# Antibody design against a *Blastopirellula* STAS/SEC14 domain-containing protein

The target is a STAS/SEC14 domain-containing protein from *Blastopirellula*: MVSQVDFTIEDDILVAKVSGVWRKPADSLATLQQILEKAEAEDLHQVLYLSEVTGSAPSTLEAHFLGERAAAILGPLVLGYVPVAEREAKLEESVRFITQVAQNRGLLSRQFADQTAARGWLSRQRAG

The starting antibody Fv, numbered sequentially along each chain: VH: QVQLQQSGPELVRPGVSVKISCKGSGYHFTWHAIHWVKQSHAESLEWIGVIKSKNGETNYNQKFKDKATMTVDISSSTAYLELARLTSEDSAIYYCARSVSPDVPLDYWGQGTLVTVSS VL: DIVMTQTPKFLLVSAGDKVTITCKASQSVGNYVTWYQQKPGQSPKLLIYYNEVQYTGVPDRFTGSGYGTDFTFTISTVQAEDLAVYFCQQSESLPSTFGGGTKVEIK

Computed backbone of the complex, before any changes:
């Protein structure tokens, strides 16, 4: 497993800082599982996903698969995604597609340019 | 610390029905689904179906649709498998197992419930 | 129903050997294949899911590979505690189906 996840808890939001070099779908699936397990252990439903991941962009087929898996695995959760490292345009485009696929399958998730916007949105989802 | 605790062994006559329980603990019962799996012998695992703990929605293997009924009781965090009109072919170990989502792997399994149908 | 043909049915090996188990699906299942270990008298335990992802706490010697119809499970350096029956499972299409199992015994 080449990706790494560091967890903190801030204002009842599970902050997942994900780092490393993405090489294949397995890296993402392991990360998604760890996020669900931590959220469940802490009884938290709001996740702030801070991505420092670099590397290759997933193919269109891989991105579609990952979007489906994100919705399936993270279904109980509300997810705010923030890219915190400068990345190639192809990787940014893949993340937008993954997010759209997951949303279409019912995951309450959004991508944000910055943490402040993501945290505000997550707090409002907790209230209602 | 996730645990699925199944009810004890059943020794029954042909034609009787049995109801097996599977109590979940150490996790949020409604975040997951419960699958039921039949093991007739060491090299034979058969998927019976899945039930969503949140709302009781089911999907059955058609082979078992007239044999098995799955239910959940959210208040007790317990899933049930009822097997109808038992025959010697129903003698097996029956497992409950949980999944994160319907097409995701079975990460925790109950200890199994041995059902023996005397012939 | 998708048939999962698992081979071999039985392996007798020495500690330190490489174990290779295959499953062939009757139609494509993408990467929706899971591998379980069942030790004598125990419930199955999850080892590998989505074909190649190791479940948390699973030793590195257990790996999976493949895509579509042909899948391989490998124990790189088998240990005495690996005596078990191993099963593949596909979850691409309902009903989910299992391979026939592979019993691994250690000399």
């Amino acid at each position: 497993m080449v990706s790494q996840v560091d967890f903190t808890i801030e204002d009842d939001i599970l902050v997942a800082k994900v780092s490393g070099v993405w090489r294949k779908p397995a890296d993402s699936l392991a990360t998604l599982q760890q996020i669900l397990e931590k959220a469940e252990a802490e009884d938290l439903h709001q996740v702030l996903y801070l991505s420092e991941v670099t590397g290759s962009a997933p193919s269109t087929l891989e991105a579609h698969f990952l979007g489906e898996r994100a919705a399936a695995i993270l279904g109980p959760l509300v997810l705010g995604y923030v890219p915190v490292a400068e990345r190639e345009a192809k990787l940014e485009e893949s993340v937008r597609f993954i997010t759209q696929v997951a949303q279409n399958r019912g995951l309450l998730s959004r991508q944000f340019a910055d943490q402040t916007a993501a945290r505000g949105w997550l707090s409002r989802q907790r209230a209602g | 610390q996730v645990q699925l605790q199944q009810s004890g062994p059943e020794l029954v006559r042909p034609g009787v029905s049995v109801k097996i329980s599977c109590k979940g603990s150490g996790y949020h019962f409604t975040w997951h689904a419960i699958h039921w799996v039949k093991q007739s012998h060491a090299e034979s695992l058969e998927w019976i179906g899945v039930i969503k703990s949140k709302n009781g929605e089911t999907n059955y293997n058609q082979k078992f649709k007239d044999k098995a009924t799955m239910t959940v009781d959210i208040s007790s965090s317990t899933a049930y498998l009822e097997l109808a009109r038992l025959t010697s072919e129903d003698s097996a170990i029956y497992y409950c197992a949980r999944s994160v989502s319907p097409d995701v792997p079975l990460d925790y399994w109950g200890q199994g419930t041995l059902v023996t149908v005397s012939s | 129903d998708i048939v999962m043909t698992q081979t071999p049915k039985f392996l007798l090996v020495s500690a330190g050997d490489k174990v290779t188990i295959t499953c062939k699906a009757s139609q494509s299942v993408g990467n929706y294949v899971t591998w379980y270990q069942q030790k004598p008298g125990q419930s199955p335990k999850l080892l590998i899911y989505y074909n190649e992802v190791q479940y948390t706490g699973v030793p590195d010697r257990f790996t999976g590979s493949g895509y579509g119809t042909d899948f391989t499970f490998t124990i790189s350096t088998v240990q005495a505690e690996d005596l078990a029956v191993y099963f593949c499972q596909q979850s691409e299409s309902l009903p989910s189906t299992f391979g026939g199992g592979t019993k691994v015994e250690i000399k």

All structures and changes in binding described here come from prediction, not experiment.

## CDR-H1, CDR-H3 and CDR-L1

What does heavy-chain His28Arg/Ser101Lys do to the starting design?

It gives a far poorer predicted binder. His28, in CDR-H1, packs against and hydrogen-bonds to the target's Glu40 and Asp43, while Ser101, in CDR-H3, rests on the target's Ala72. Arginine might seem to suit those acids, but the variant has no reliable pose. Either long, charged side chain could be a poor fit, and this trial cannot say which.

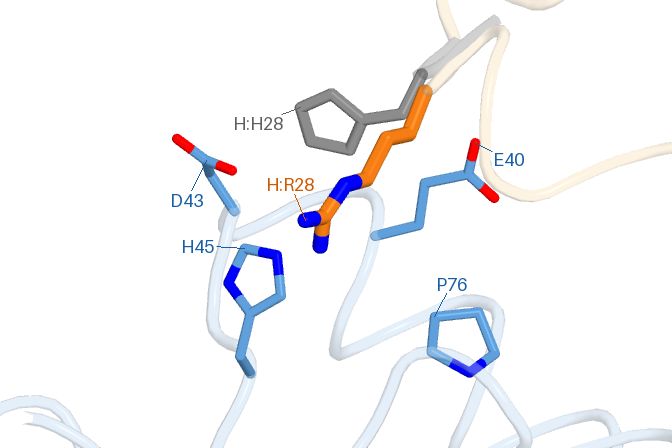
Heavy-chain His28Arg near the target's Glu40 and Asp43, with the old side chain gray, the new one orange and target residues blue. In every panel, a dashed line is a polar contact in that particular model; the discussion ignores those that don't recur across predictions.

How does light-chain Tyr32Val, in CDR-L1, compare with the starting design?

The modelled interface deteriorates sharply. Tyr32 lies against the target's Phe65 and Arg69 and hydrogen-bonds to the arginine. With valine, the antibody cannot be placed with confidence. A short, branched side chain with no polar group probably offers too little to this partly aromatic, partly charged patch.

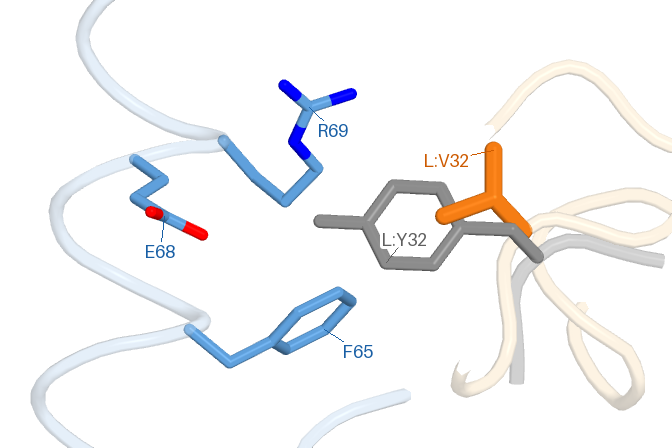
Light-chain Tyr32Val beside the target's Phe65, Glu68 and Arg69.

What happens with light-chain Asn31Tyr/Tyr32Glu, both in CDR-L1?

This variant is a better predicted binder and becomes the current lead. Asn31 packed on the target's Phe65, whereas Tyr31 reaches its Pro25. Glu32 only grazes the target's Phe65 and Arg69, and light-chain Tyr50 and Val53 each lose some packing. A ring against proline is plausibly favorable, but the contacts do not readily explain a net gain.

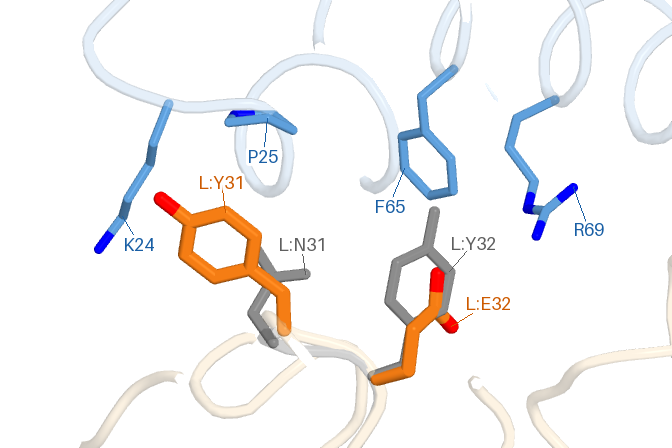
Light-chain Asn31Tyr/Tyr32Glu with the target's Lys24, Pro25, Phe65 and Arg69.

## CDR-L2 and CDR-H3

Does light-chain Asn51Ser, in CDR-L2, make a difference?

Predicted binding is essentially unchanged, and the current lead keeps Asn51. Neither side chain touches the target consistently, which probably explains why one small polar residue can stand in for the other.

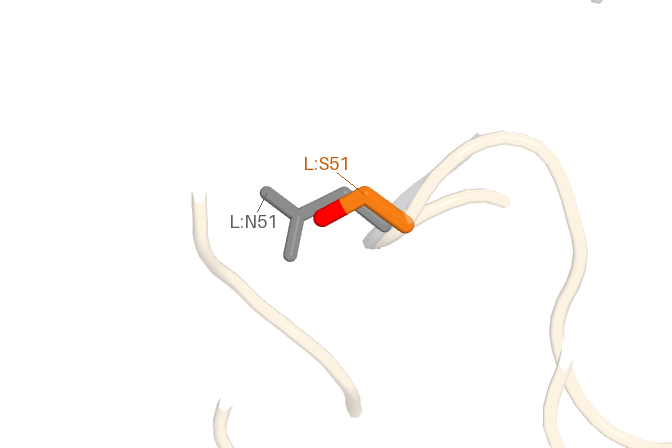
Light-chain Asn51Ser, with no target residue near enough to be drawn.

What follows from pairing heavy-chain Asp103Glu with light-chain Glu52Tyr?

The modelled interface deteriorates, so neither mutation is kept. Asp103, in CDR-H3, forms a salt bridge with the target's Arg69, but the longer glutamate hardly touches it despite having the same charge. In CDR-L2, Tyr52 packs on the target's Ala26 and gives up Glu52's salt bridge to Lys24. Losing either ion pair could account for the result.

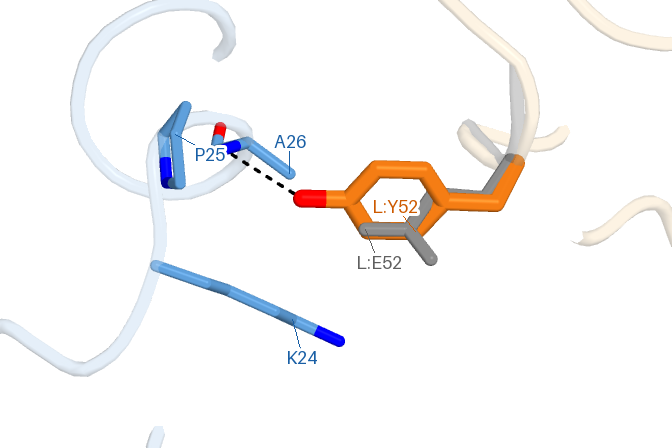
Light-chain Glu52Tyr near the target's Lys24, Pro25 and Ala26.

How does heavy-chain Val100Ile/Ser101Ala, in CDR-H3, fare?

The modelled interface improves, and both mutations enter the current lead. Val100 packed on the target's Leu36 and Ile73, while Ile100 here lies against its Gln33. Ala101 settles onto the target's Ala72, which serine was only brushing in the previous lead. A little more nonpolar character may suit this helical surface, though neither mutation can be credited alone.

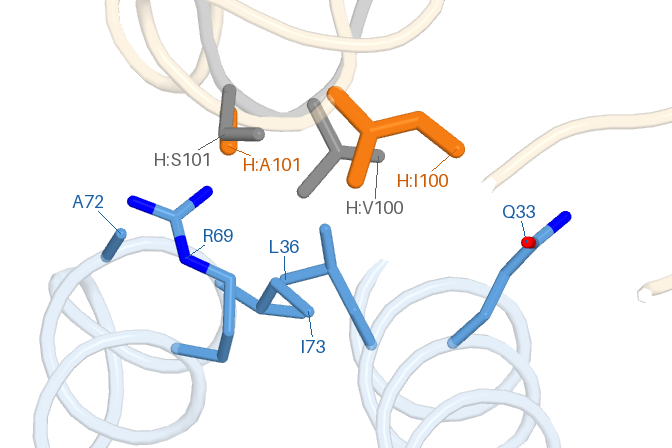
Heavy-chain Val100Ile/Ser101Ala among the target's Gln33, Leu36, Ala72 and Ile73.

What about heavy-chain Arg98Asp/Pro102Val, in the same loop?

The result is a much poorer predicted binder, and the current lead stands. Arg98, salt-bridged to the target's Glu40 in the starting design, now makes only marginal contact with it, as Pro102 does with the target's Ala72. The variant yields no dependable pose. Aspartate may repel Glu40, or removing proline may loosen the loop, so even residues with little contact could matter.

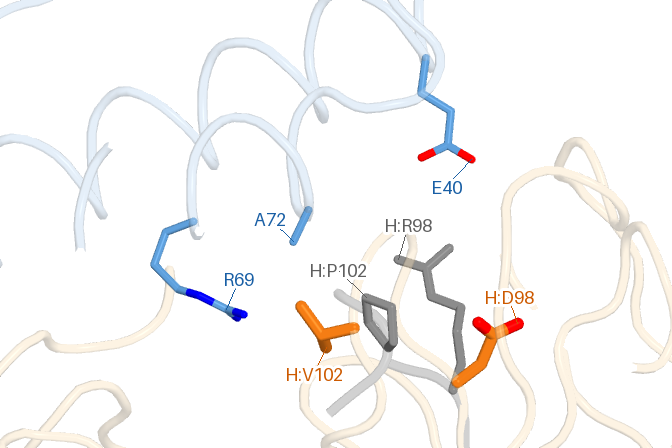
Heavy-chain Arg98Asp/Pro102Val with the target's Glu40, Arg69 and Ala72.

## The light-chain loops

What is the effect of light-chain Glu32Tyr, which restores the starting residue?

It makes a better predicted binder and is carried forward. Where glutamate scarcely met the target, tyrosine packs on its Phe65 and Arg69 and hydrogen-bonds to Glu68 and Arg69. Light-chain Val53 also regains the target's Leu29. A ring tipped with a hydroxyl seems to serve both the aromatic and the charged parts of this patch. In hindsight, the gain from Asn31Tyr/Tyr32Glu probably came from Tyr31.

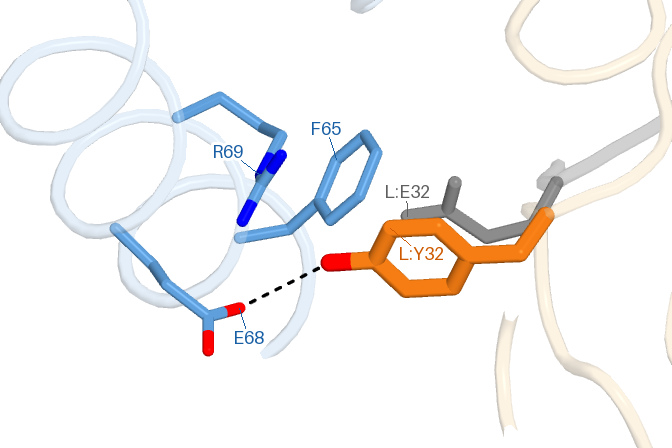
Light-chain Glu32Tyr beside the target's Phe65, Glu68 and Arg69.

Where does light-chain Tyr50Leu/Glu52Gln, in CDR-L2, leave the design?

The modelled interface deteriorates greatly, and the pair is dropped. Tyr50 packs on the target's Leu29, Phe65 and Arg69 and hydrogen-bonds to Arg69. Leucine still meets Leu29 and Arg69, but loses Phe65 and the hydrogen bond. Gln52 has no lasting contact, whereas Glu52 lay against the target's Ala26. The missing tyrosine is the likelier cause, although it is not tested alone.

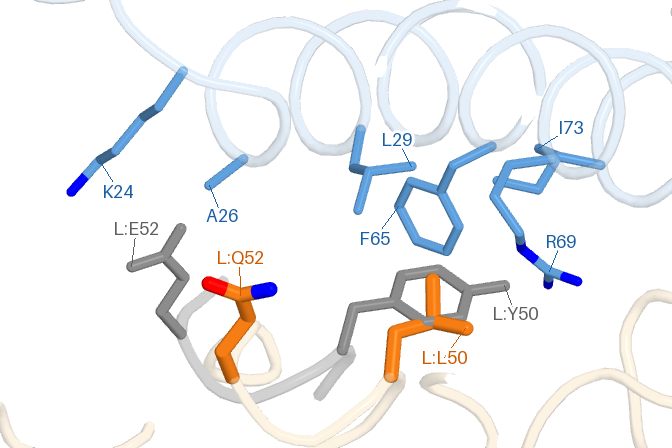
Light-chain Tyr50Leu/Glu52Gln with the target's Ala26, Leu29, Phe65 and Arg69.

And light-chain Tyr50Lys/Thr56Ser, also in CDR-L2?

This is a far poorer predicted binder than the current lead, which stays in place. No trustworthy pose emerges. Lysine removes the ring at position 50 and would bring a positive charge near the target's Arg69. Thr56 hydrogen-bonds to the target's Gln33, something serine could in principle also do, so suspicion again falls on the loss of Tyr50.

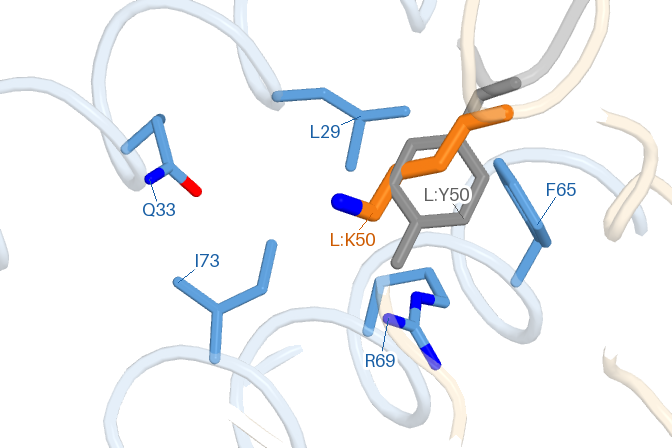
Light-chain Tyr50Lys near the target's Leu29, Phe65 and Arg69.

## The heavy-chain loops and their light-chain neighbors

How does the design respond to heavy-chain His32Tyr/Val104Ser?

The modelled interface improves, and the current lead takes both mutations. In CDR-H1, Tyr32 packs against and hydrogen-bonds to the target's Glu40, just as histidine did. In CDR-H3, Ser104 hydrogen-bonds to the target's Arg69, which valine hardly reached. Heavy-chain Ile100 also gains packing on the target's Leu36, Ala72 and Pro76, while a few contacts elsewhere fade. The new hydrogen bond and better seating of CDR-H3 are plausible reasons, but each mutation's share is unknown.

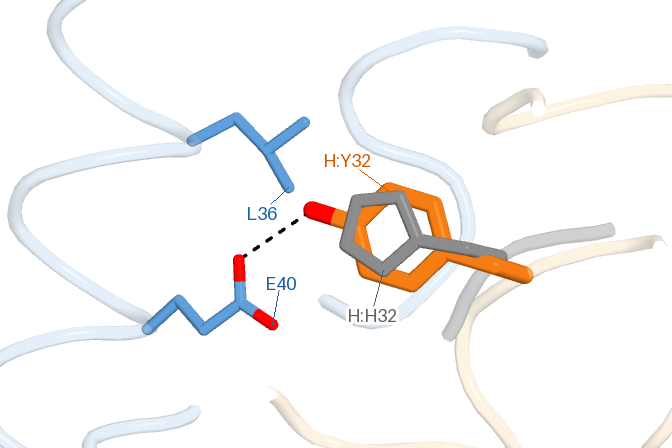
Heavy-chain His32Tyr beside the target's Leu36 and Glu40.

What comes of heavy-chain Tyr32Leu/Ala101Lys?

The variant is a much poorer predicted binder and is set aside. Leu32 still packs on the target's Glu40 but cannot hydrogen-bond through its side chain. Lys101 lies against the target's Leu36 and Ile73 instead of Ala72, and the whole pose shifts. Both trials with Lys101 fare badly, suggesting that this nonpolar spot prefers something small, though each includes another mutation.

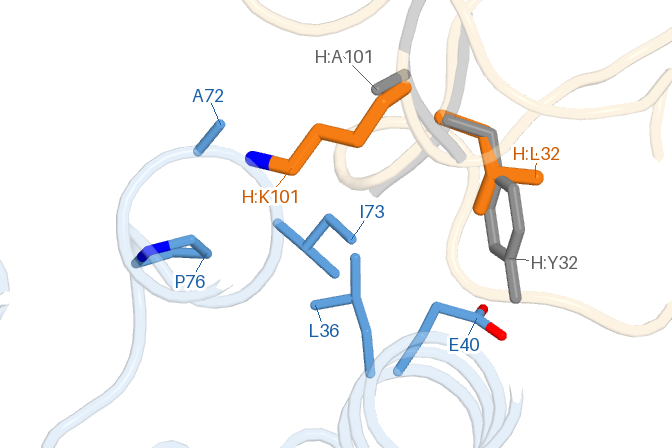
Heavy-chain Tyr32Leu/Ala101Lys with the target's Leu36, Glu40, Ala72 and Ile73.

How does light-chain Tyr32Leu/Glu52Val compare with the current lead?

The modelled interface deteriorates, and neither mutation is adopted. Leu32 preserves packing on the target's Phe65 and Arg69 but loses the hydrogen bonds to Glu68 and Arg69. Position 52 is at the fringe of the interface with either residue, and light-chain Tyr67 loses touch with the target's Leu61. The results at position 32 suggest that packing alone does only part of tyrosine's job.

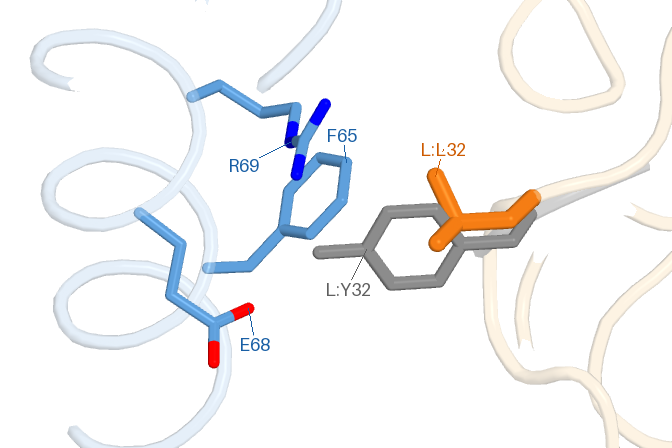
Light-chain Tyr32Leu beside the target's Phe65, Glu68 and Arg69.

What does heavy-chain Trp31Lys, in CDR-H1, do?

It produces a far poorer predicted binder, so Trp31 stays. The tryptophan spreads across the target's Leu36, Glu40, His45, Pro76 and Leu77, and without it the pose is uncertain. Lysine could in principle pair with Glu40, but a thin, charged chain probably cannot replace a broad ring on this largely nonpolar surface.

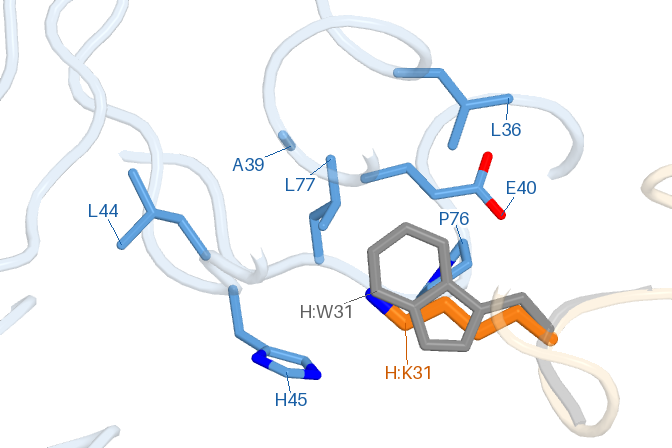
Heavy-chain Trp31Lys among the target's Leu36, Glu40, His45, Pro76 and Leu77.

What is the result of heavy-chain Asp103Ala, in CDR-H3?

The modelled interface deteriorates severely, and Asp103 is retained. Alanine loses the salt bridge to the target's Arg69, and heavy-chain Ile100 no longer packs on the target's Ala72 and Pro76. Small gains in CDR-L2 do not compensate. Together with the glutamate variant, this suggests that both the charge and the reach of aspartate matter.

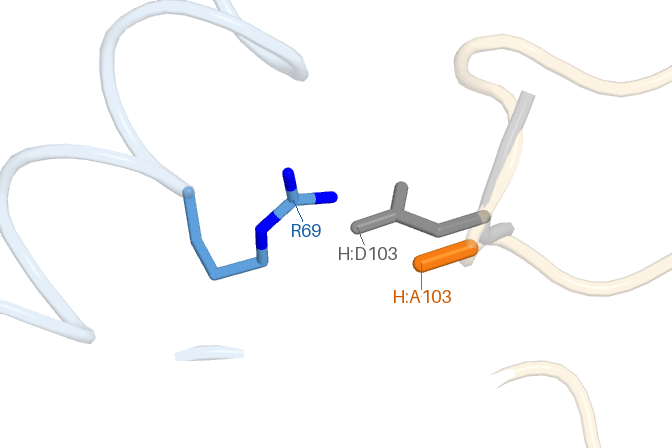
Heavy-chain Asp103Ala beside the target's Arg69.

## What the target wants from a binder

The best design overall carries heavy-chain His32Tyr/Val100Ile/Ser101Ala/Val104Ser and light-chain Asn31Tyr. It is a far better predicted binder than the starting antibody, with a confidently modelled interface.

Its sequence is: VH: QVQLQQSGPELVRPGVSVKISCKGSGYHFTWYAIHWVKQSHAESLEWIGVIKSKNGETNYNQKFKDKATMTVDISSSTAYLELARLTSEDSAIYYCARSIAPDSPLDYWGQGTLVTVSS VL: DIVMTQTPKFLLVSAGDKVTITCKASQSVGYYVTWYQQKPGQSPKLLIYYNEVQYTGVPDRFTGSGYGTDFTFTISTVQAEDLAVYFCQQSESLPSTFGGGTKVEIK

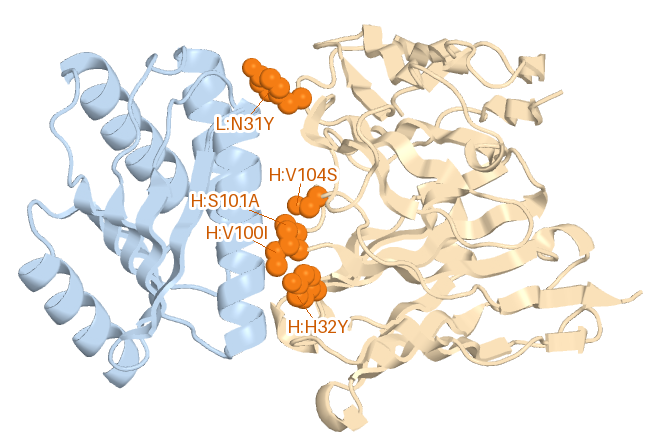
The whole final complex, with the target pale blue, the antibody pale orange and side chains that differ from the start as orange spheres.

Around the target's Phe65 and Arg69, the predictions favor rings with hydroxyls at light-chain positions 32 and 50, with Tyr31 alongside. They also favor a short acid at heavy-chain 103 to pair with Arg69, and the best design adds a hydrogen bond there from heavy-chain Ser104.

On the nonpolar surface around the target's Leu36, Ala72 and Pro76, they favor a broad aromatic at heavy-chain 31, a branched hydrophobic residue at 100 and a small one at 101. The target's Glu40 is met by hydrogen bonds from heavy-chain His28 and Tyr32. Apart from light-chain Tyr32 and heavy-chain Trp31 and Asp103, these preferences rest on paired mutations and are less certain.

The predictions argue against swapping light-chain Tyr32 or Tyr50 for aliphatic residues, putting lysine at heavy-chain 31 or 101 or light-chain 50, and disturbing the Asp103 salt bridge. Heavy-chain Arg98 and Pro102 also call for caution, however little they touch the target.